# Mutating a nanobody against the helical face of RelE

A helix gives a binder little backbone to grip, because most of its amide groups already hydrogen-bond with one another. Recognition falls to the side chains, and this largely helical site on the bacterial addiction module toxin RelE mixes greasy ones with polar and charged ones. A nanobody has to cover the first kind without stranding the others away from water.

Every structure and binding outcome here is a prediction from a modeled complex, and none is measured.

The target sequence: MKVIVRAKAKDDIDDLFAWIAKDNSTVAIKMVVNVHAHINRLETDGLAHMGHAGTVAGTLELVVYPYIIVYKVYERREIVIISVVHGARNR

The starting nanobody: QVQLVESGGGLVQAGGSLRLSCVVSGSISSTNIMGWYRQAPGKQRELVAAILSSGTQAYVDSVKGRFTISKDNAKKTVYLQMNSLKPEDTADYFCNLNTNIGGAPDVWGQGTQVTVSS

Predicted structure:
Amino acid sequence: MKVIVRAKAKDDIDDLFAWIAKDNSTVAIKMVVNVHAHINRLETDGLAHMGHAGTVAGTLELVVYPYIIVYKVYERREIVIISVVHGARNR
Amino acid sequence: QVQLVESGGGLVQAGGSLRLSCVVSGSISSTNIMGWYRQAPGKQRELVAAILSSGTQAYVDSVKGRFTISKDNAKKTVYLQMNSLKPEDTADYFCNLNTNIGGAPDVWGQGTQVTVSS
């Protein structure tokens, strides 16, 4: 599987990094590492659908508490990371 | 396969400046995080600064306003500009790469010593 992180999701990851880093840069790094690690696992054989059905039709959601990775799987073995949102705030 | 080589350490007077360089060899993912860590004798290795592949930076409080992390993607090099150095900054400085590939361990350089004399 090929994972494509679109611009919105890249901006979301930058935003969560900057937000957490205001209080603790070590925690900010760990969260971004954890988010990226979950994104990278989607490339592994058989794991593309490990997220649950998203609130938007046709999307999947992978929880990396307290964040949610919103993504979509396409027929050409492509995965698009649409956004990364805080699970308690907005869906 | 991926290697990190630091340079630029040395002996400097308090109030002085140094610039560390970390050259990356090999292939890295577009979602990497690079950082500088330091370890003083008898202490645990601690984060100093980090930079996302996007260029977004973070610093620990003890170096904010004095240190600047930056990168040159064309040269595959990450820099740490250290200004207003203090004796407390004396440590081995290590470059770190997190590639975010499926449980793979971080890549570390061999380190470069920074000694700040009072």
């Amino acid at each position: 599987m090929k994972v494509i992180v679109r611009a919105k999701a890249k901006d979301d990851i930058d935003d969560l990094f900057a937000w957490i880093a205001k209080d603790n840069s070590t925690v900010a790094i760990k969260m971004v590492v954890n988010v990226h690690a979950h994104i990278n696992r989607l490339e592994t054989d058989g794991l593309a659908h490990m997220g649950h059905a998203g609130t938007v039709a046709g999307t999947l959601e992978l929880v990396v508490y307290p964040y949610i990775i919103v993504y979509k799987v396409y027929e050409r073995r492509e995965i698009v990371i649409i956004s990364v949102v805080h699970g308690a705030r907005n869906r | 396969q991926v290697q990190l080589v630091e340079s630029g350490g040395g002996l400097v007077q308090a109030g002085g400046s140094l610039r560390l360089s970390c050259v990356v060899s090999g292939s890295i993912s577009s979602t990497n995080i690079m950082g500088w860590y330091r370890q003083a004798p008898g202490k645990q290795r601690e984060l100093v600064a980090a930079i996302l592949s996007s260029g977004t930076q973070a610093y620990v409080d003890s170096v904010k306003g004095r240190f600047t992390i930056s990168k040159d993607n064309a040269k595959k090099t990450v820099y740490l500009q250290m200004n207003s150095l203090k004796p407390e900054d004396t440590a081995d400085y290590f470059c770190n790469l997190n590639t975010n590939i499926g449980g793979a361990p971080d890549v570390w350089g061999q380190g470069t010593q920074v000694t700040v004399s009072s």

Numbering runs sequentially along each chain and follows no antibody scheme. Each mutant is built on and compared with the parent, the best design so far, which only a predicted gain replaces.

## I101Y

Binder I101, in the CDR3 loop, only grazes target N40. Tyrosine here gives a predicted gain and joins the parent. Its ring lies against target V33, H36 and A37, probably covering helix surface that isoleucine misses in this pose.

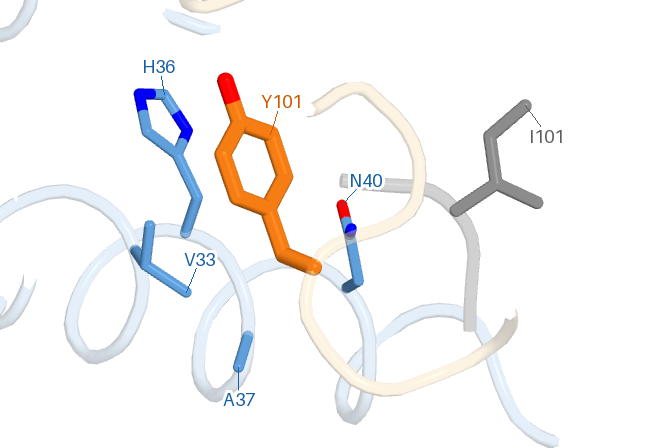
I101Y beside target V33, H36, A37 and N40, with the old side chain gray, the new one orange and target residues blue. The close-ups each come from a single predicted structure, whose polar contacts are dashed; a bond that most other predictions lack is treated as absent in the text.

## N100A

Next door, binder N100 has no lasting contact in this parent. With alanine, predicted affinity falls. A100 touches target H36 and its backbone hydrogen-bonds to target N40, but binder Y101 loses its packing, apparently a poor trade.

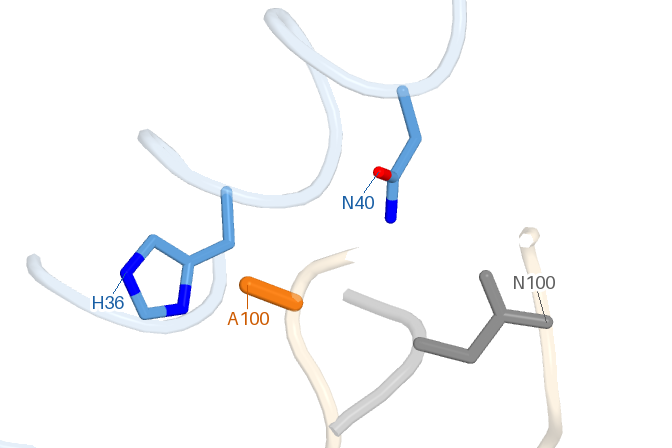
N100A with target H36 and N40.

## T31V+A50T

Binder T31 in CDR1 rests on target H36, and binder A50 in CDR2 on target I29. The pair is predicted to destabilize the complex. V31 moves to target N40 while T50 stays on I29, and the pose shifts, pulling binder framework residue L47 off target S25 and T26. Either mutation could be responsible.

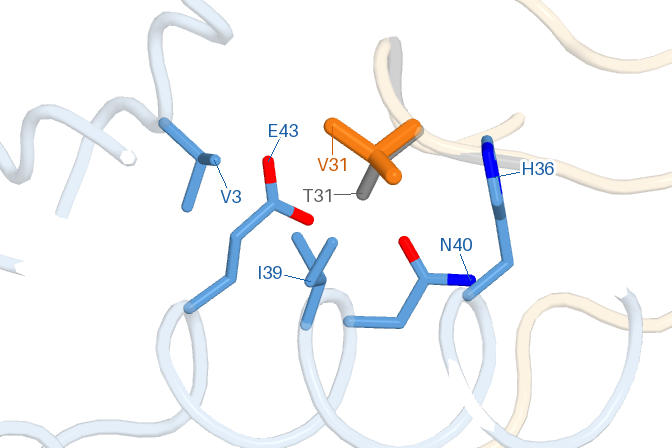
T31V with target V3, H36, I39, N40 and E43.

## Q57T+Y101I+G103P

Binder Q57 brushes target F17, binder Y101 covers target V33, H36 and A37, and binder G103 has no steady partner. This mutant is a predicted loss. The pose shifts, I101 merely skims target N40, and the other two add no contacts. Losing the ring is a plausible cause, though proline may also constrain the loop.

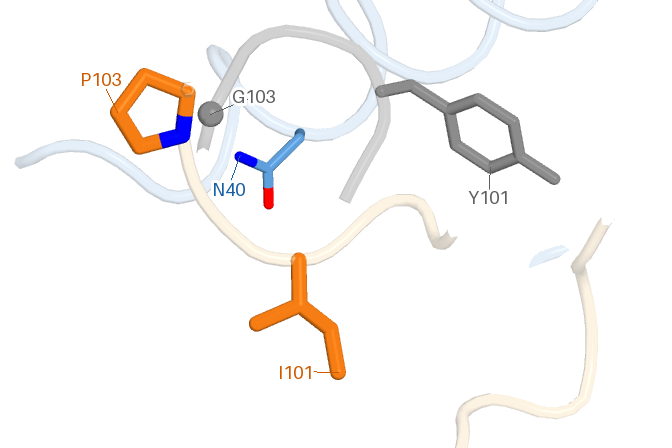
Y101I+G103P with target N40.

## T99Q

Binder T99 sits in CDR3 without steadily touching RelE. Predicted affinity rises with glutamine, which is carried forward. Q99 has no steady partner either, so the contacts do not explain the result.

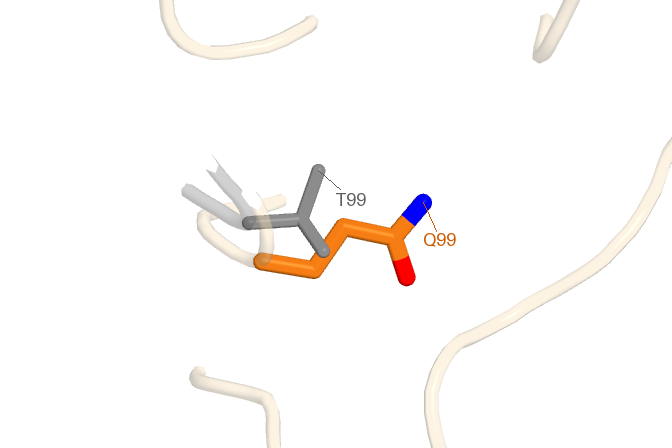
T99Q, with no target residue near enough to draw.

## T56S+A58S+Y59N

In CDR2, T56 and A58 lie against target F17, while the backbone of Y59 hydrogen-bonds to target S25. Changing all three brings a predicted loss. S56 and N59 preserve their positions' contacts, but S58 exchanges F17 for a hydrogen bond to S25. The aromatic ring may prefer a nonpolar neighbor.

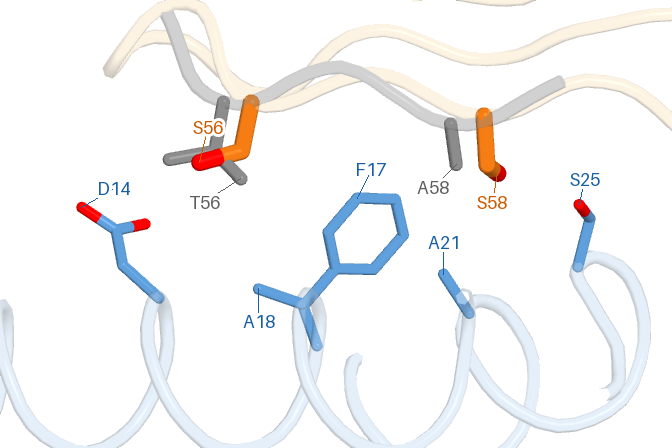
T56S+A58S with target D14, F17, A18, A21 and S25.

## T56K+Y101L

Binder T56 touches target F17, and binder Y101 spans target V33, H36 and A37. Predicted affinity falls when both are replaced. K56 keeps F17 and reaches target D14, but L101 makes no stable contact, and that missing packing may outweigh anything lysine adds.

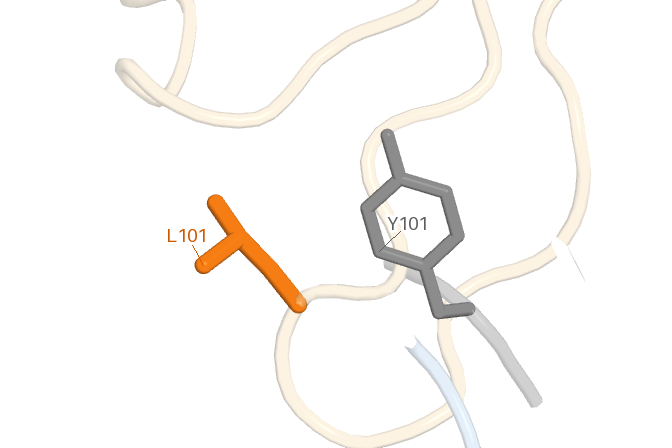
Y101L, with no target residue near enough to draw.

## I33R

Binder I33, in CDR1, sits against target V32. Arginine causes a large predicted loss. The mutant cannot be placed reliably on RelE, so its contacts are unknown, but a long, charged side chain probably suits this hydrophobic patch poorly.

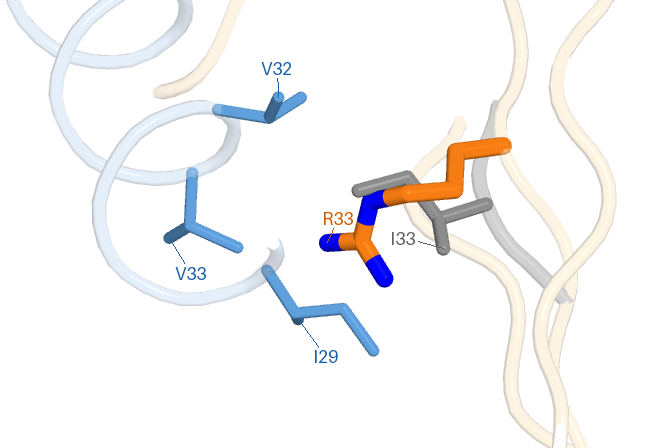
I33R with target I29, V32 and V33.

## S54E

Binder S54, in CDR2, hydrogen-bonds to target D14. Glutamate leaves predicted affinity about level, and the parent keeps serine. E54 rests against D14 without the hydrogen bond, suggesting that this bond contributes little.

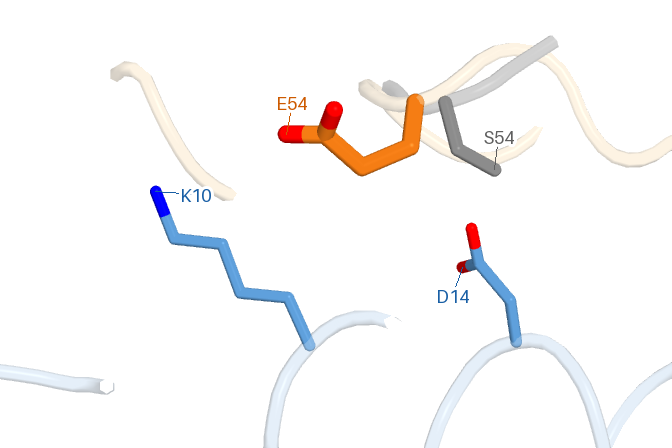
S54E with target K10 and D14.

## S30D+T31R+N32Y

Of these CDR1 residues, only T31 has a steady contact, with target H36. The trio is predicted to stabilize the complex and becomes part of the parent. R31 lies along target V5 and H36 and hydrogen-bonds to H36 and target N40, while binder D30 and Y32 find no lasting partners. Arginine's reach is a tempting explanation, but its effect is not isolated.

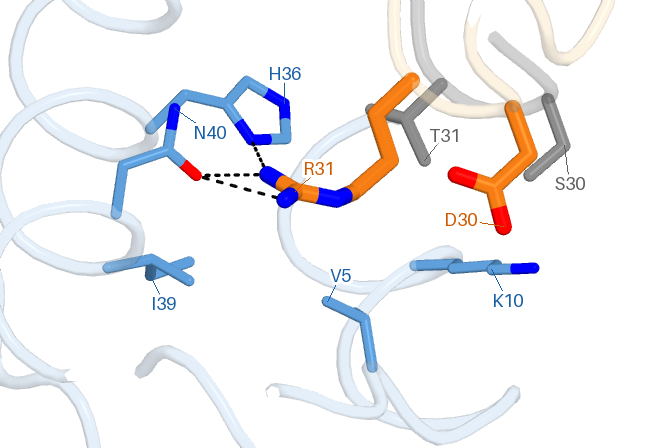
S30D+T31R with target V5, K10, H36, I39 and N40.

## N100A on the R31 parent

Binder N100 now lightly touches target N40. Alanine again produces a predicted loss. A100 meets target H36 and bonds to N40 through its backbone, while target V33 gains binder N98 and loses binder Y101. Neighboring CDR3 residues may be competing for the same stretch of helix.

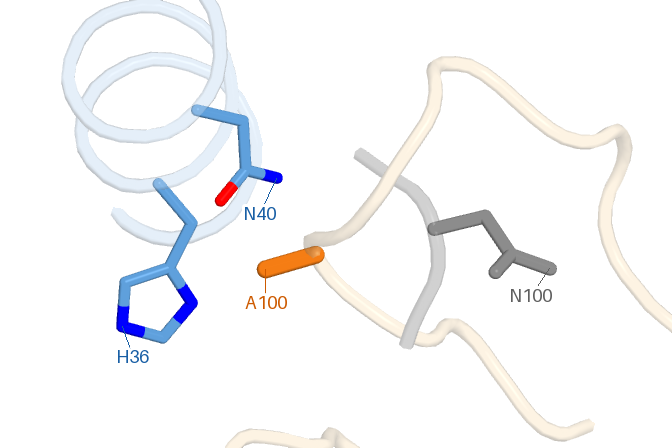
N100A beside target H36 and N40.

## N100A+Y101L

This mutant changes both binder N100, which grazes target N40, and binder Y101, which covers target V33, H36 and A37. Predicted affinity is essentially unchanged, so the parent stands.

A100 takes over H36 and A37 and makes a backbone bond to N40, which L101 only brushes. Binder N98 picks up V33, and binder R31 adds target I39 and a salt bridge to target E43. Leucine offsets the predicted cost of alanine alone, so the value of tyrosine seems to depend on its neighbors.

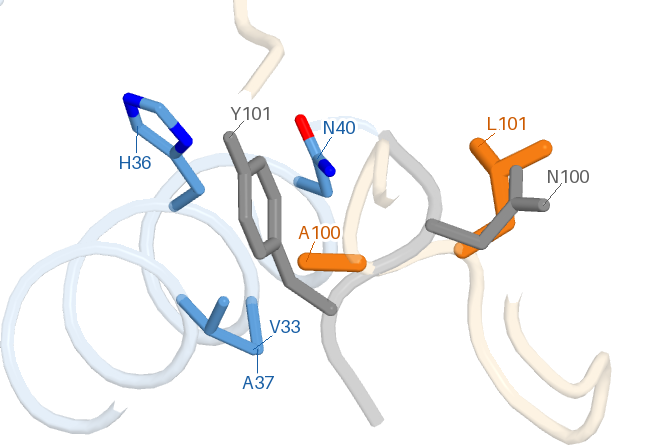
N100A+Y101L with target V33, H36, A37 and N40.

## A50W

The methyl group of binder A50 meets target I29. With tryptophan, predicted affinity falls sharply. No dependable pose emerges, and the likeliest inference is that the bulky indole has no room here.

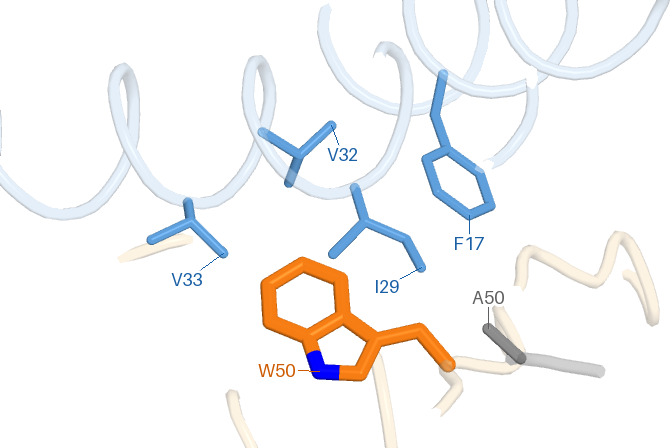
A50W with target F17, I29, V32 and V33.

## R31N+Y59S+G102N

Binder R31 engages target V5, H36 and N40, the Y59 backbone bonds to target S25, and binder G102 skims target A37. The combination is predicted to destabilize the complex.

S59 keeps the backbone bond, but both new asparagines make only glancing contacts. Binder Y101 also leaves target V33 and H36. New links from binder I33 to target V33 and from the binder N100 backbone to target N40 apparently do not compensate.

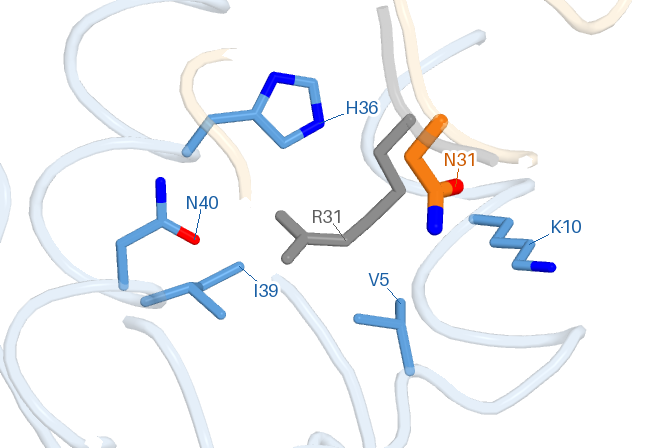
R31N with target V5, K10, H36, I39 and N40.

## R31Y+N98L+Y101I

Binder R31 holds target V5, H36 and N40, binder N98 just reaches target V33, and binder Y101 lies over target V33, H36 and A37. The result is a predicted loss. Y31 retains only H36, L98 still hardly meets V33, and I101 touches H36 with a backbone bond to N40. Giving up arginine's hydrogen bonds and the broad packing at 101 could both contribute.

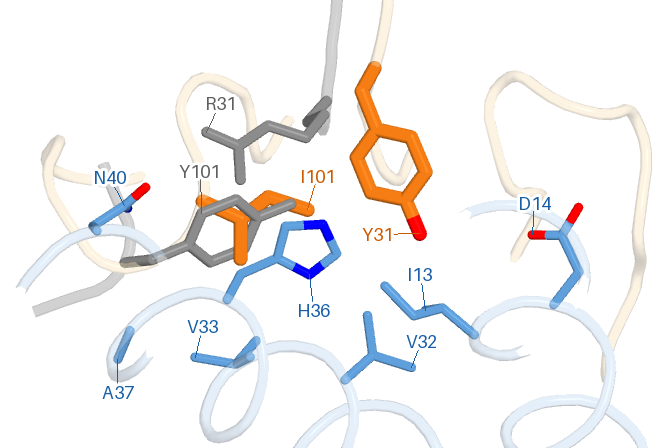
R31Y+Y101I with target I13, D14, V32, V33, H36, A37 and N40.

## R31V+N100A

Binder R31 contacts target V5, H36 and N40, while binder N100 brushes N40. Replacing both yields a predicted gain and a new parent.

V31 settles against target V5 and K10. A100 fits against target H36 and I39, with a backbone-to-backbone hydrogen bond to N40. Binder D30 gains a salt bridge to K10, and binder I33 adds target F17 and H36, although binder Y101 leaves target V33 and H36.

N100A alone is a predicted loss on the same parent, so valine changes what alanine is worth. Perhaps removing the long arginine lets both loops settle more closely around H36.

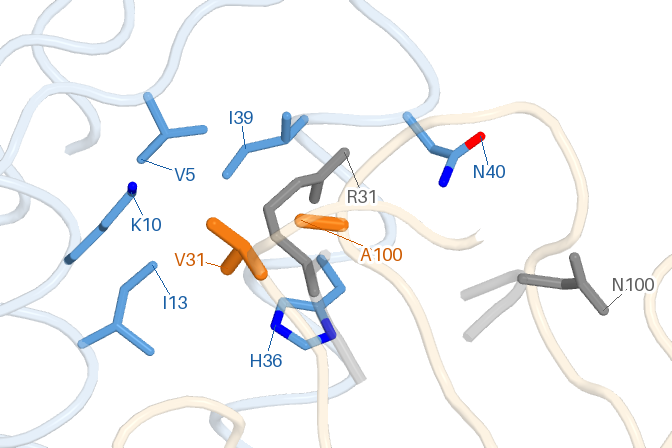
R31V+N100A with target V5, K10, I13, H36, I39 and N40.

## N98H+G103T

Binder N98 now touches target V33 and hydrogen-bonds to target H36, while binder G103 grazes target N40 and E43. The predicted loss from this pair is large.

H98 keeps both partners and T103 has none. The binder G102 backbone gains a bond to N40, but binder V31 loses target V5 and binder I33 loses target F17 and I29. Extra bulk in CDR3 may be dislodging CDR1.

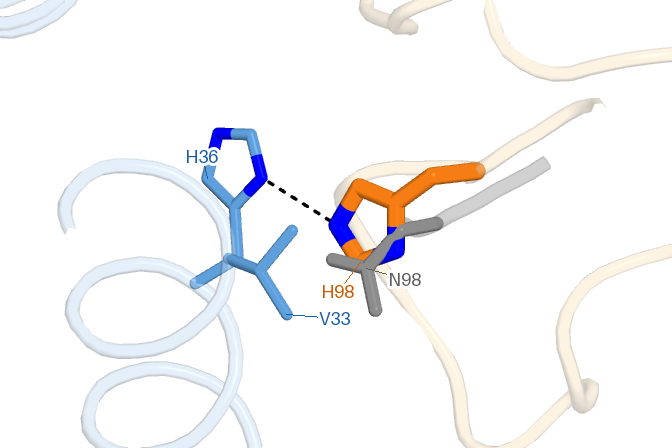
N98H with target V33 and H36.

## L52V+N98W

Binder L52, in CDR2, leans on target F17, and binder N98 contacts target V33 and H36. Predicted affinity falls. V52 stays on F17, and W98 touches both partners without the hydrogen bond. Binder V31 swaps target V5 and K10 for H36, binder I33 leaves F17, and binder T56 adds target A18. Again a larger residue at 98 accompanies rearranged CDR1 contacts, though L52V may share the blame.

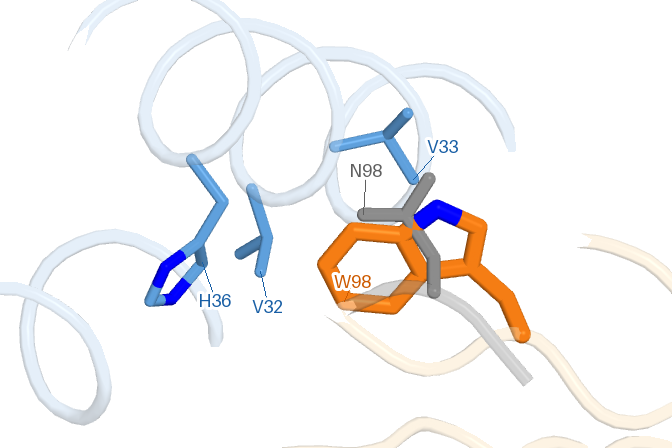
N98W with target V32, V33 and H36.

## G103K

Binder G103 makes only faint contact with target N40 and E43. Lysine makes no appreciable difference to predicted affinity and is not kept. K103 finds no steady partner, even with acidic E43 nearby, and probably faces solvent.

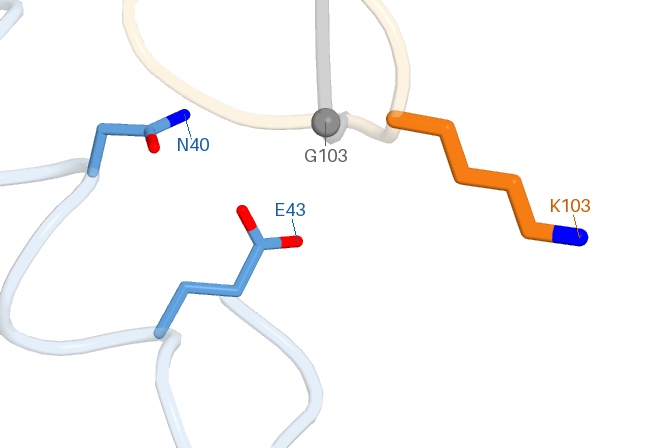
G103K with target N40 and E43.

## S30D+T31V+N32Y+T99Q+N100A+I101Y

The best design overall is the R31V+N100A mutant, which carries these six changes from the start. It shows a large predicted gain over the starting nanobody, and its interface is modeled with confidence.

The final sequence: QVQLVESGGGLVQAGGSLRLSCVVSGSISDVYIMGWYRQAPGKQRELVAAILSSGTQAYVDSVKGRFTISKDNAKKTVYLQMNSLKPEDTADYFCNLNQAYGGAPDVWGQGTQVTVSS

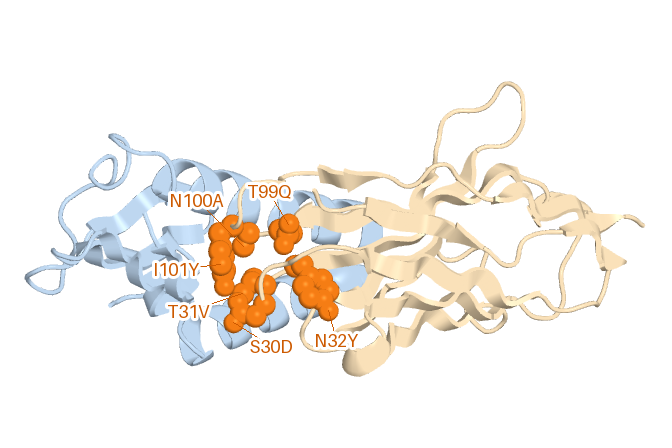
The final complex, with the target pale blue, the binder pale orange and side chains that differ from the start as orange spheres.

## What RelE wants from a binder

The predictions favor a snug, mostly nonpolar center. Binder I33 contacts target F17, I29, V32 and H36. Binder L47 and A50 also cover I29, while binder L52, T56 and A58 surround F17.

Beside this center, they favor compact side chains at binder 31 and 100 as a pair: valine against target V5 and K10, and alanine against target H36 and I39. Tyrosine is useful at binder 101, although its partners depend on the surrounding loops and it ends up on target V3 and V5.

Polar contacts complete the modeled interface. Binder D30 pairs with target K10, binder N98 with target H36, and binder S54 and T56 with target D14. The backbones of binder Y59, A100 and G102 bond to target S25, N40 and E43, respectively. Glutamine is favored at binder 99 for no visible reason, and positions 54 and 103 tolerate the charged residues tried.

The predictions argue most clearly against a long, charged side chain at binder 33 and a bulky one at 50. Larger residues at 98 and a polar one at 58 also look unfavorable, though those appear only alongside other mutations.